# Nanobody design against a VapC toxin family PIN domain ribonuclease

The target was an archaeal VapC toxin family PIN domain ribonuclease.

Target sequence: MRFLDANIFIYAYYKPKRELTEEQKIMKERAKEIVRRINDGEEVITTVVHISEVCNILKRAMKLHDLQTFLIGLYSMDNVKIVDVSENLYFTAIGLMDEFKLDPNDCLAVLVMEKESINEIYTFDKGFDNVSWIKRLP

Starting nanobody, numbered sequentially along the chain: EVQLVESGGGLVQAGGSLGLSCSASGLTIRHYTMGWYRQAPGKQREFVARIDVLGLIDYADTVKGRFTISRDNAKNTVYLQMNSLKPEDTAVYYCSSRYQAGPPYWGQGTLVTVSS

Predicted structure:
Amino acid sequence: MRFLDANIFIYAYYKPKRELTEEQKIMKERAKEIVRRINDGEEVITTVVHISEVCNILKRAMKLHDLQTFLIGLYSMDNVKIVDVSENLYFTAIGLMDEFKLDPNDCLAVLVMEKESINEIYTFDKGFDNVSWIKRLP
Amino acid sequence: EVQLVESGGGLVQAGGSLGLSCSASGLTIRHYTMGWYRQAPGKQREFVARIDVLGLIDYADTVKGRFTISRDNAKNTVYLQMNSLKPEDTAVYYCSSRYQAGPPYWGQGTLVTVSS
Repeated sequence: MRFLDANIFIYAYYKPKRELTEEQKIMKERAKEIVRRINDGEEVITTVVHISEVCNILKRAMKLHDLQTFLIGLYSMDNVKIVDVSENLYFTAIGLMDEFKLDPNDCLAVLVMEKESINEIYTFDKGFDNVSWIKRLP
Repeated sequence: EVQLVESGGGLVQAGGSLGLSCSASGLTIRHYTMGWYRQAPGKQREFVARIDVLGLIDYADTVKGRFTISRDNAKNTVYLQMNSLKPEDTAVYYCSSRYQAGPPYWGQGTLVTVSS
């Protein structure tokens, strides 16, 4: 099981108005491949906070009905575990920002991965390379 | 019993448009990757379009920009809007549904003929 970061969905679905660079095209295609693996039954875990992050960005790039279809689809998949985030869990994540040099949502991901005994994360954020027991994918 | 029933096929002149629909029964398409394939006489069935559970869409290169797949989960129906039709689009069009990496269900097909 792998942790699924918000930027995978953002890269897969977001369509900026300007032409993508070759590097951005590669990242988008890699993100789509990950989404296809999840759609084919690969088990992943994420949090409600990460889903909120995806929604906040994708609402600018899709009709609300299409965003709703995406969200309902994600919640209906047996292979996608969505973890609730309490006030205390998020406050704990904030407290780790200086130690990990990561933003609060990234620290939340590290906390959930530790609790669930997960060492692999789907993300384009190279900041996770500084956490020694985490393997970043791609 | 799972059934996929295509409709909307017919004869159309080159440059014209045609909308196909595929009504599903015996499954809830919300949980399925839905797709369109086509088979011209004497040729193998080929991929046209796919829309997954999360709304990720893929098209065959030969139809990009001309064809649009969509799904209506409330009506349990998937659509293929075909614009700027060419004689080489002439084929039997098949609806497909697939759960995760499992084997697909197929519809019976609907004939589209594009005349020059």

All structures and changes in binding below came from prediction, not measurement.

## Step 1: H31L+Q100G

The predicted effect of H31L+Q100G was much weaker binding than the starting design. Binder H31, in CDR1, had only grazed target S76, while Q100, in CDR3, had rested against target D40 and G41. Glycine removes that side chain and loosens the backbone, which may have mattered. The variant could not be placed reliably on the target, and both mutations were dropped.

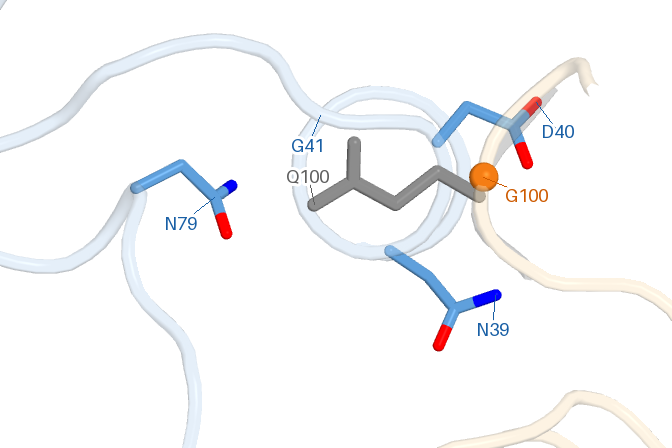
Q100G overlaid on the earlier pose near target D40 and G41, with the old side chain gray, the new residue orange and target residues blue. Each close-up shows one of several predicted models, with close polar atoms joined by dashes; the description keeps to bonds found in a majority of the models.

## Step 2: L54I+G55S

There was reason to expect that L54I+G55S would weaken binding greatly. Binder L54, in CDR2, had filled a largely hydrophobic patch of target F9, F70, G73, L74 and M77, and its backbone hydrogen-bonded to target Y13. Neighboring G55 only brushed Y13. Isoleucine branches closer to the backbone and may have fitted poorly, but no dependable pose emerged to check this.

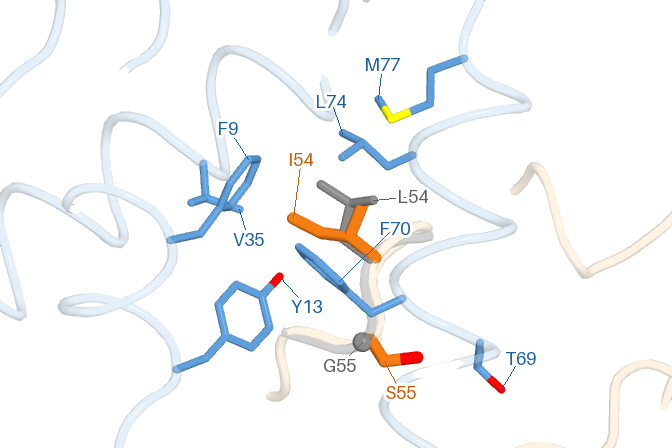
L54I+G55S overlaid on the earlier pose near target F9, Y13 and F70.

## Step 3: L54F+A101T

Prediction placed L54F+A101T below the best design so far. Phenylalanine kept binder position 54 hydrophobic but added a rigid ring, while threonine enlarged A101, which had lain against target D40. Either could have crowded the interface. The binding geometry was uncertain, and the starting design stayed.

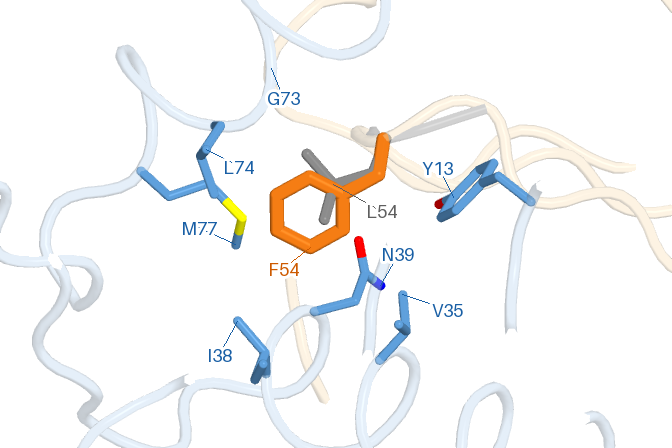
L54F beside target Y13, L74 and M77.

## Step 4: D52Q+I57T

Carrying D52Q+I57T, the nanobody was predicted to bind much more strongly, and it became the best design so far. In CDR2, binder D52 had touched target N39, whereas the longer, neutral glutamine lay against both R36 and N39 on the same helix. Binder position 57 made no lasting contact before or after.

Binder R50 also no longer sat close to target R36, presumably easing repulsion between the arginines, although V53 lost its contact with target G73. The extra reach at 52 was a plausible cause of the gain, but I57T could have contributed by shaping the loop.

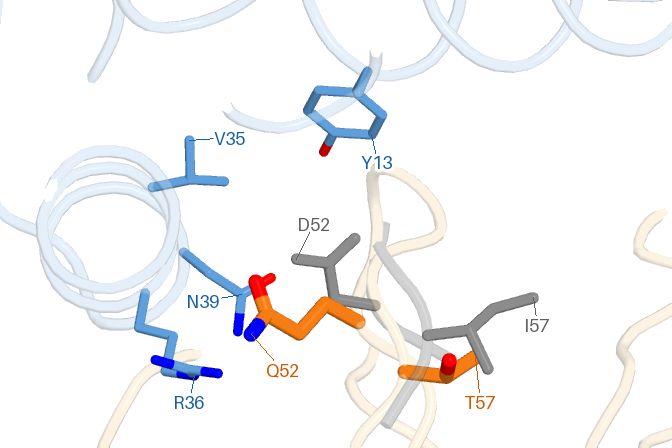
D52Q+I57T with target V35, R36 and N39.

## Step 5: G55V+D58Y

From the prediction, I'd call G55V+D58Y neutral for binding. Where glycine had grazed target Y13, binder V55 met target T69 and F70, and V53 regained target G73. However, binder D58 gave up its salt bridge to target R36 for a tyrosine contact with target K32, and Q52 lost touch with R36. Gains and losses may have cancelled, and the pair was not kept.

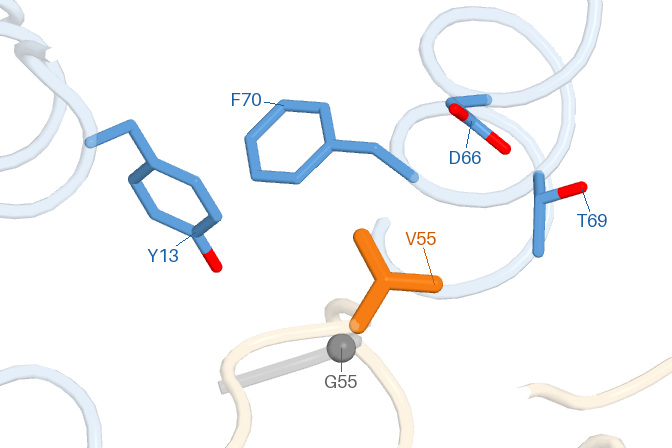
G55V beside target Y13, T69 and F70.

## Step 6: Q52D+A101S

The computed effect of Q52D+A101S was a large loss of binding. Binder D52 kept target N39 and hydrogen-bonded to target Y13, but no longer reached R36. S101 stayed against target D40 and added hydrogen bonds to its backbone. Meanwhile, binder R50 again approached target R36, and L54 lost target F9. The new hydrogen bonds apparently did not make up for these changes.

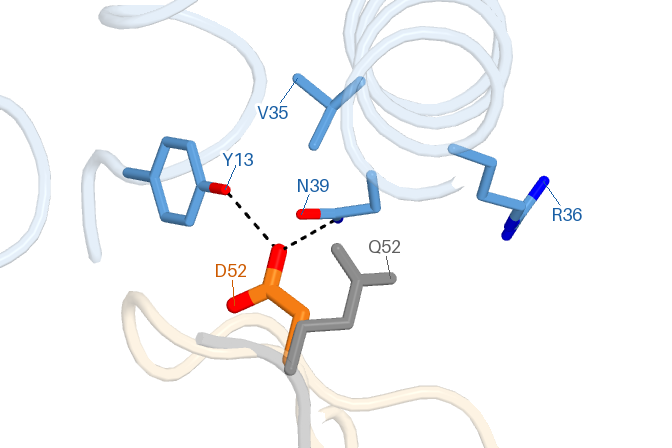
Q52D beside target Y13, R36 and N39.

## Step 7: T33Y+L56I

Modelling gave reason to expect far weaker binding from T33Y+L56I. Binder T33, in CDR1, had hydrogen-bonded to target N39, and L56, in CDR2, had nestled against target Y13, K32 and V35. Tyrosine holds its hydroxyl much farther out than threonine, and isoleucine reshapes the hydrophobic contact. With no trustworthy pose, neither could be singled out.

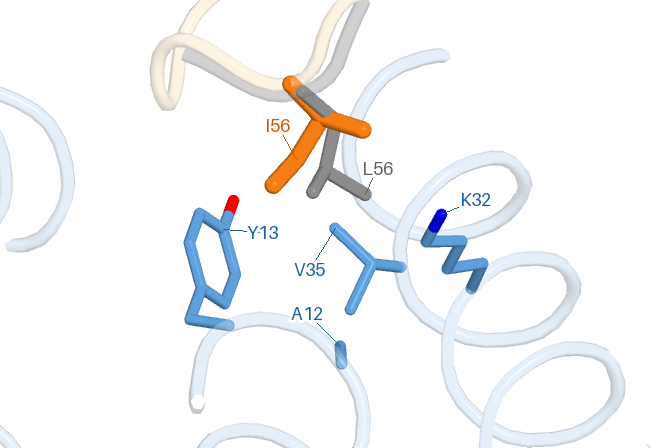
L56I overlaid on the earlier pose near target Y13, K32 and V35.

## Step 8: L56H+D58Q

L56H+D58Q was computed to fall far below the best design so far, and its placement was unresolved. Histidine put a polar ring where binder L56 had met target Y13, V35 and K32. Glutamine removed the charge that binder D58 had paired with target R36. That salt bridge had been lost in step 5 without a net cost, so suspicion leaned toward position 56.

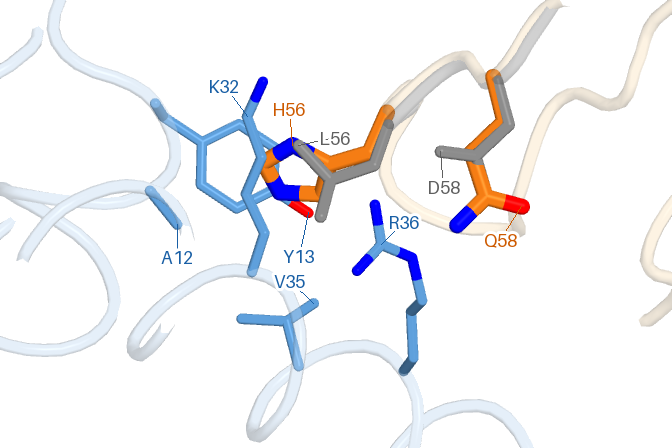
L56H+D58Q overlaid on the earlier pose near target Y13, K32 and R36.

## Step 9: T33Y+L56Y

With T33Y+L56Y, the nanobody was predicted to be a much weaker binder. Large rings replaced both the threonine bonded to target N39 and the leucine against target Y13, K32 and V35, and no convincing complex resulted. Because step 7 also contained T33Y, that mutation alone might have accounted for both losses.

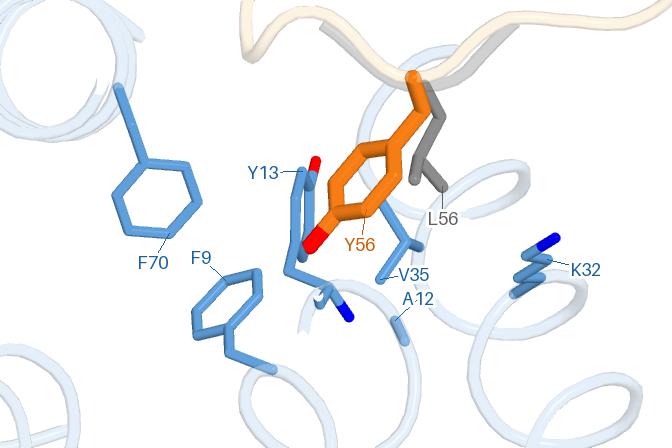
L56Y overlaid on the earlier pose near target Y13, K32 and V35.

## Step 10: L54Y+G55Y

I'd call L54Y+G55Y a heavy loser for predicted binding. It brought a bulky side chain with a polar tip to the hydrophobic patch around target F70, L74 and M77, and another to the binder glycine beside target Y13. Adjacent tyrosines may have been too much for this part of CDR2, though the pose was too uncertain to show it.

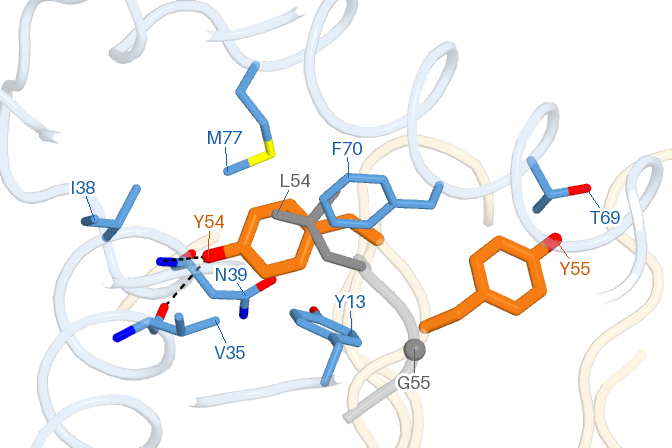
L54Y+G55Y beside target Y13, F70 and M77.

## Step 11: Q52N+Q100K

The expected effect of Q52N+Q100K was much weaker binding. Asparagine shortened the binder side chain that had spanned target R36 and N39, perhaps costing it reach. Lysine at binder position 100, which had contacted target D40 and G41, might in principle have paired with D40, but there was no reliable pose to support that.

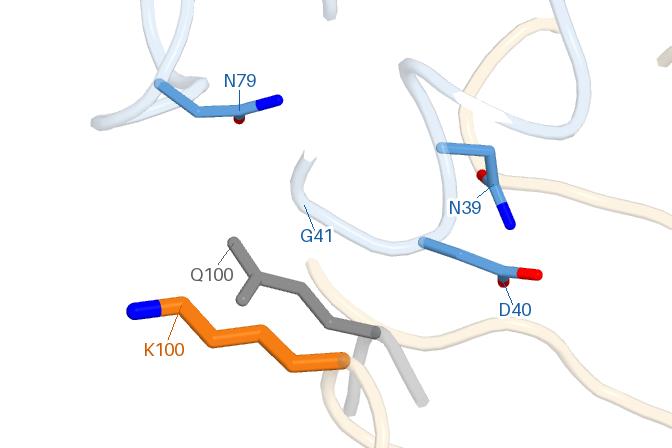
Q100K overlaid on the earlier pose near target D40 and G41.

## Step 12: Q52L+R98H

The prediction gave reason to expect stronger binding from Q52L+R98H, which became the best design so far. Binder L52 kept glutamine's contacts with target R36 and N39, suggesting that a nonpolar side chain could serve there, perhaps against the arginine's carbon stem.

In CDR3, binder R98 had formed a salt bridge with target D40, while H98 made no persistent contact. Binder R50 also returned to the vicinity of target R36. Both changes looked unfavorable, so the contacts did not explain the gain.

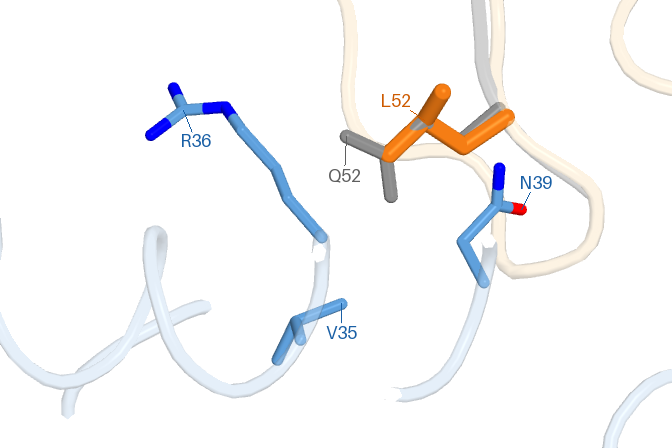
Q52L beside target V35, R36 and N39.

## Step 13: L54R+A101Y

Computation put L54R+A101Y far below the best design so far. Arginine brought a charge to the hydrophobic patch around target F9, F70 and L74, where burying it would probably be costly. Tyrosine greatly enlarged the binder alanine next to target D40. No well-defined pose was found.

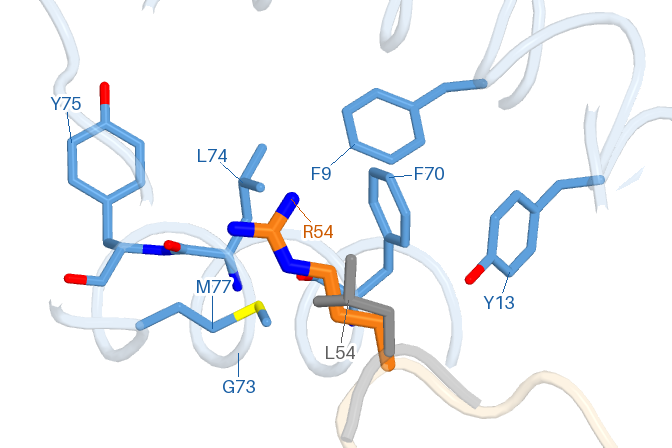
L54R overlaid on the earlier pose near target F9, F70 and L74.

## Step 14: L52N+A101S

Carrying L52N+A101S, the nanobody was expected to bind far more weakly, and its position on the target was unclear. Both mutations added polarity to the binder, one against target R36 and N39 and the other against target D40. Each new residue had appeared in an earlier large loss, N52 in step 11 and S101 in step 6, so either could have been responsible.

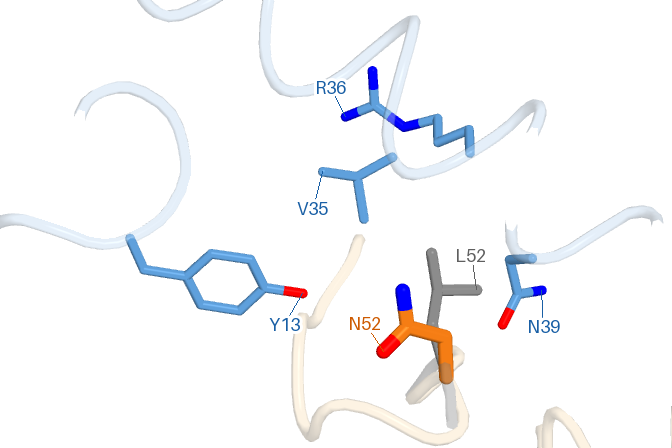
L52N overlaid on the earlier pose near target R36 and N39.

## Step 15: T33Y+L54M

As modelled, I'd count T33Y+L54M a big loser for binding. Flexible, hydrophobic M54 kept all of leucine's contacts, and binder V53 regained target G73. Binder Y33 still touched target N39 but lacked threonine's hydrogen bond, and A101 lost target D40. This pointed toward T33Y, in line with steps 7 and 9, without clearing methionine.

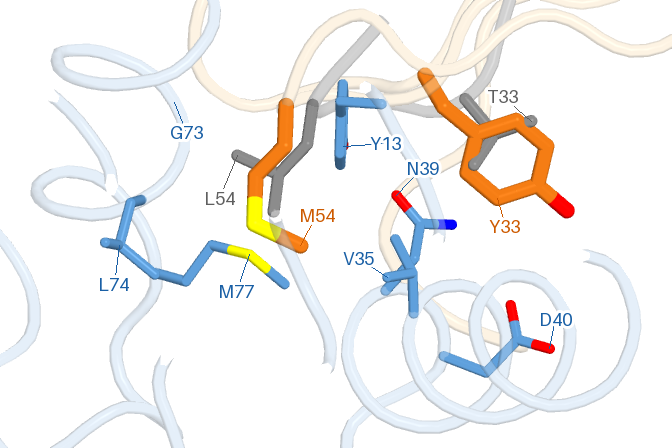
T33Y+L54M with target N39, L74 and M77.

## Step 16: H31K+H98R

The predicted effect of H31K+H98R was stronger binding, and the pair was carried forward. Where binder H31 had only skimmed target S76, the long, positive lysine formed a salt bridge with D78 in a target loop. The restored binder R98 made no lasting contact, so its earlier bridge to target D40 did not return. Binder A101 gained a backbone-to-backbone hydrogen bond with D40. The new charge pair was a plausible source of the gain, though R98 may have helped indirectly.

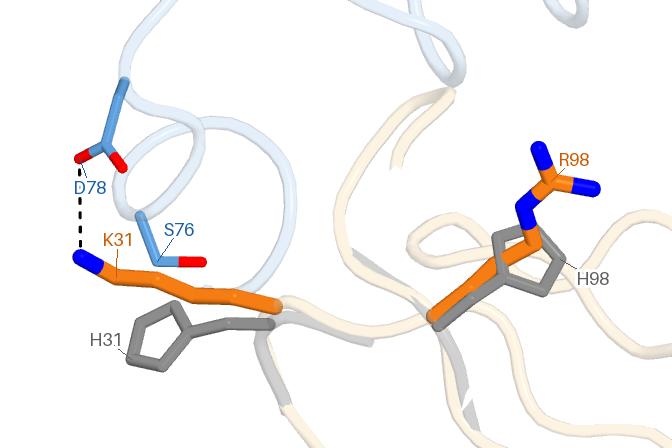
H31K+H98R with target S76 and D78.

## Step 17: V53D+L56V

There was reason to expect a steep drop in binding from V53D+L56V. Binder V53 had leaned on target M77 while its backbone hydrogen-bonded to target N39, so aspartate put a charge at a hydrophobic contact. Valine shortened binder L56, possibly leaving a gap against target Y13, K32 and V35. No credible pose was obtained, and the pair was dropped.

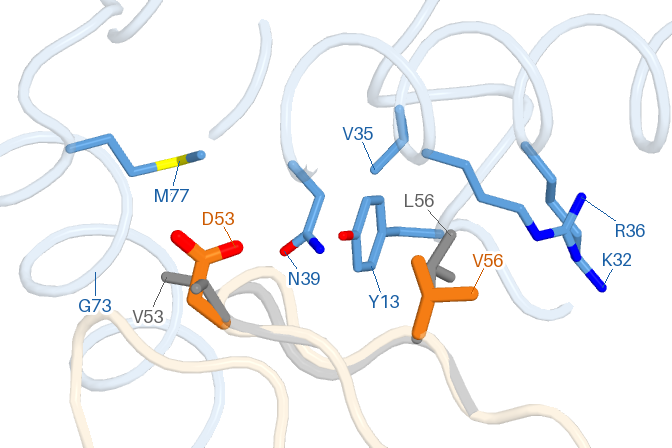
V53D+L56V overlaid on the earlier pose near target Y13, V35 and M77.

## The final design

The best design overall came from step 16 and differed from the start by H31K+D52L+I57T. It was predicted to bind much more strongly, with a confidently modelled interface.

Final sequence: EVQLVESGGGLVQAGGSLGLSCSASGLTIRKYTMGWYRQAPGKQREFVARILVLGLTDYADTVKGRFTISRDNAKNTVYLQMNSLKPEDTAVYYCSSRYQAGPPYWGQGTLVTVSS

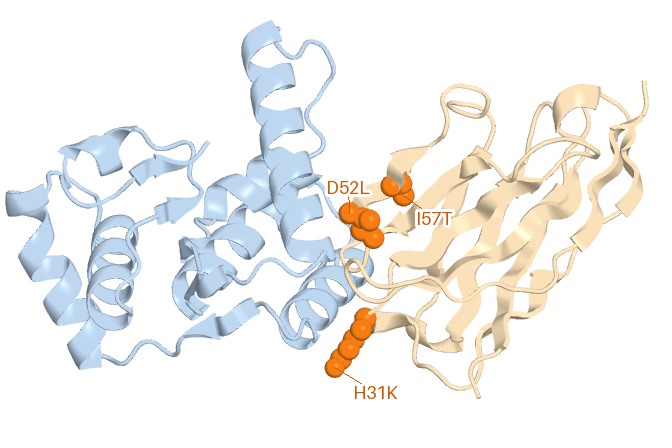
The final complex, with the target pale blue, the binder pale orange and side chains that differ from the start as orange spheres.

## What the target wanted from a binder

The predictions favored a hydrophobic CDR2 against the target's helices. Binder L54 occupied the patch of target F9, F70, G73, L74 and M77, with V53 against M77 and L56 against Y13, K32 and V35. At binder position 52, leucine or glutamine lay along target R36 and N39, and designs with either fared better than those with aspartate or asparagine.

Polar contacts surrounded this core. Binder T33 hydrogen-bonded to target N39, K31 and Y99 engaged target D78, and Q100 and a small A101 met target D40. Binder D58 paired with target R36, although this salt bridge, like the one from R98, could be lost alongside other changes without a net penalty.

The predictions argued against tyrosine at binder position 33, charge in the hydrophobic core, and replacing L54, L56, Q100 or A101, even with similar residues. Because mutations always came in pairs, these preferences remained inferences about individual positions.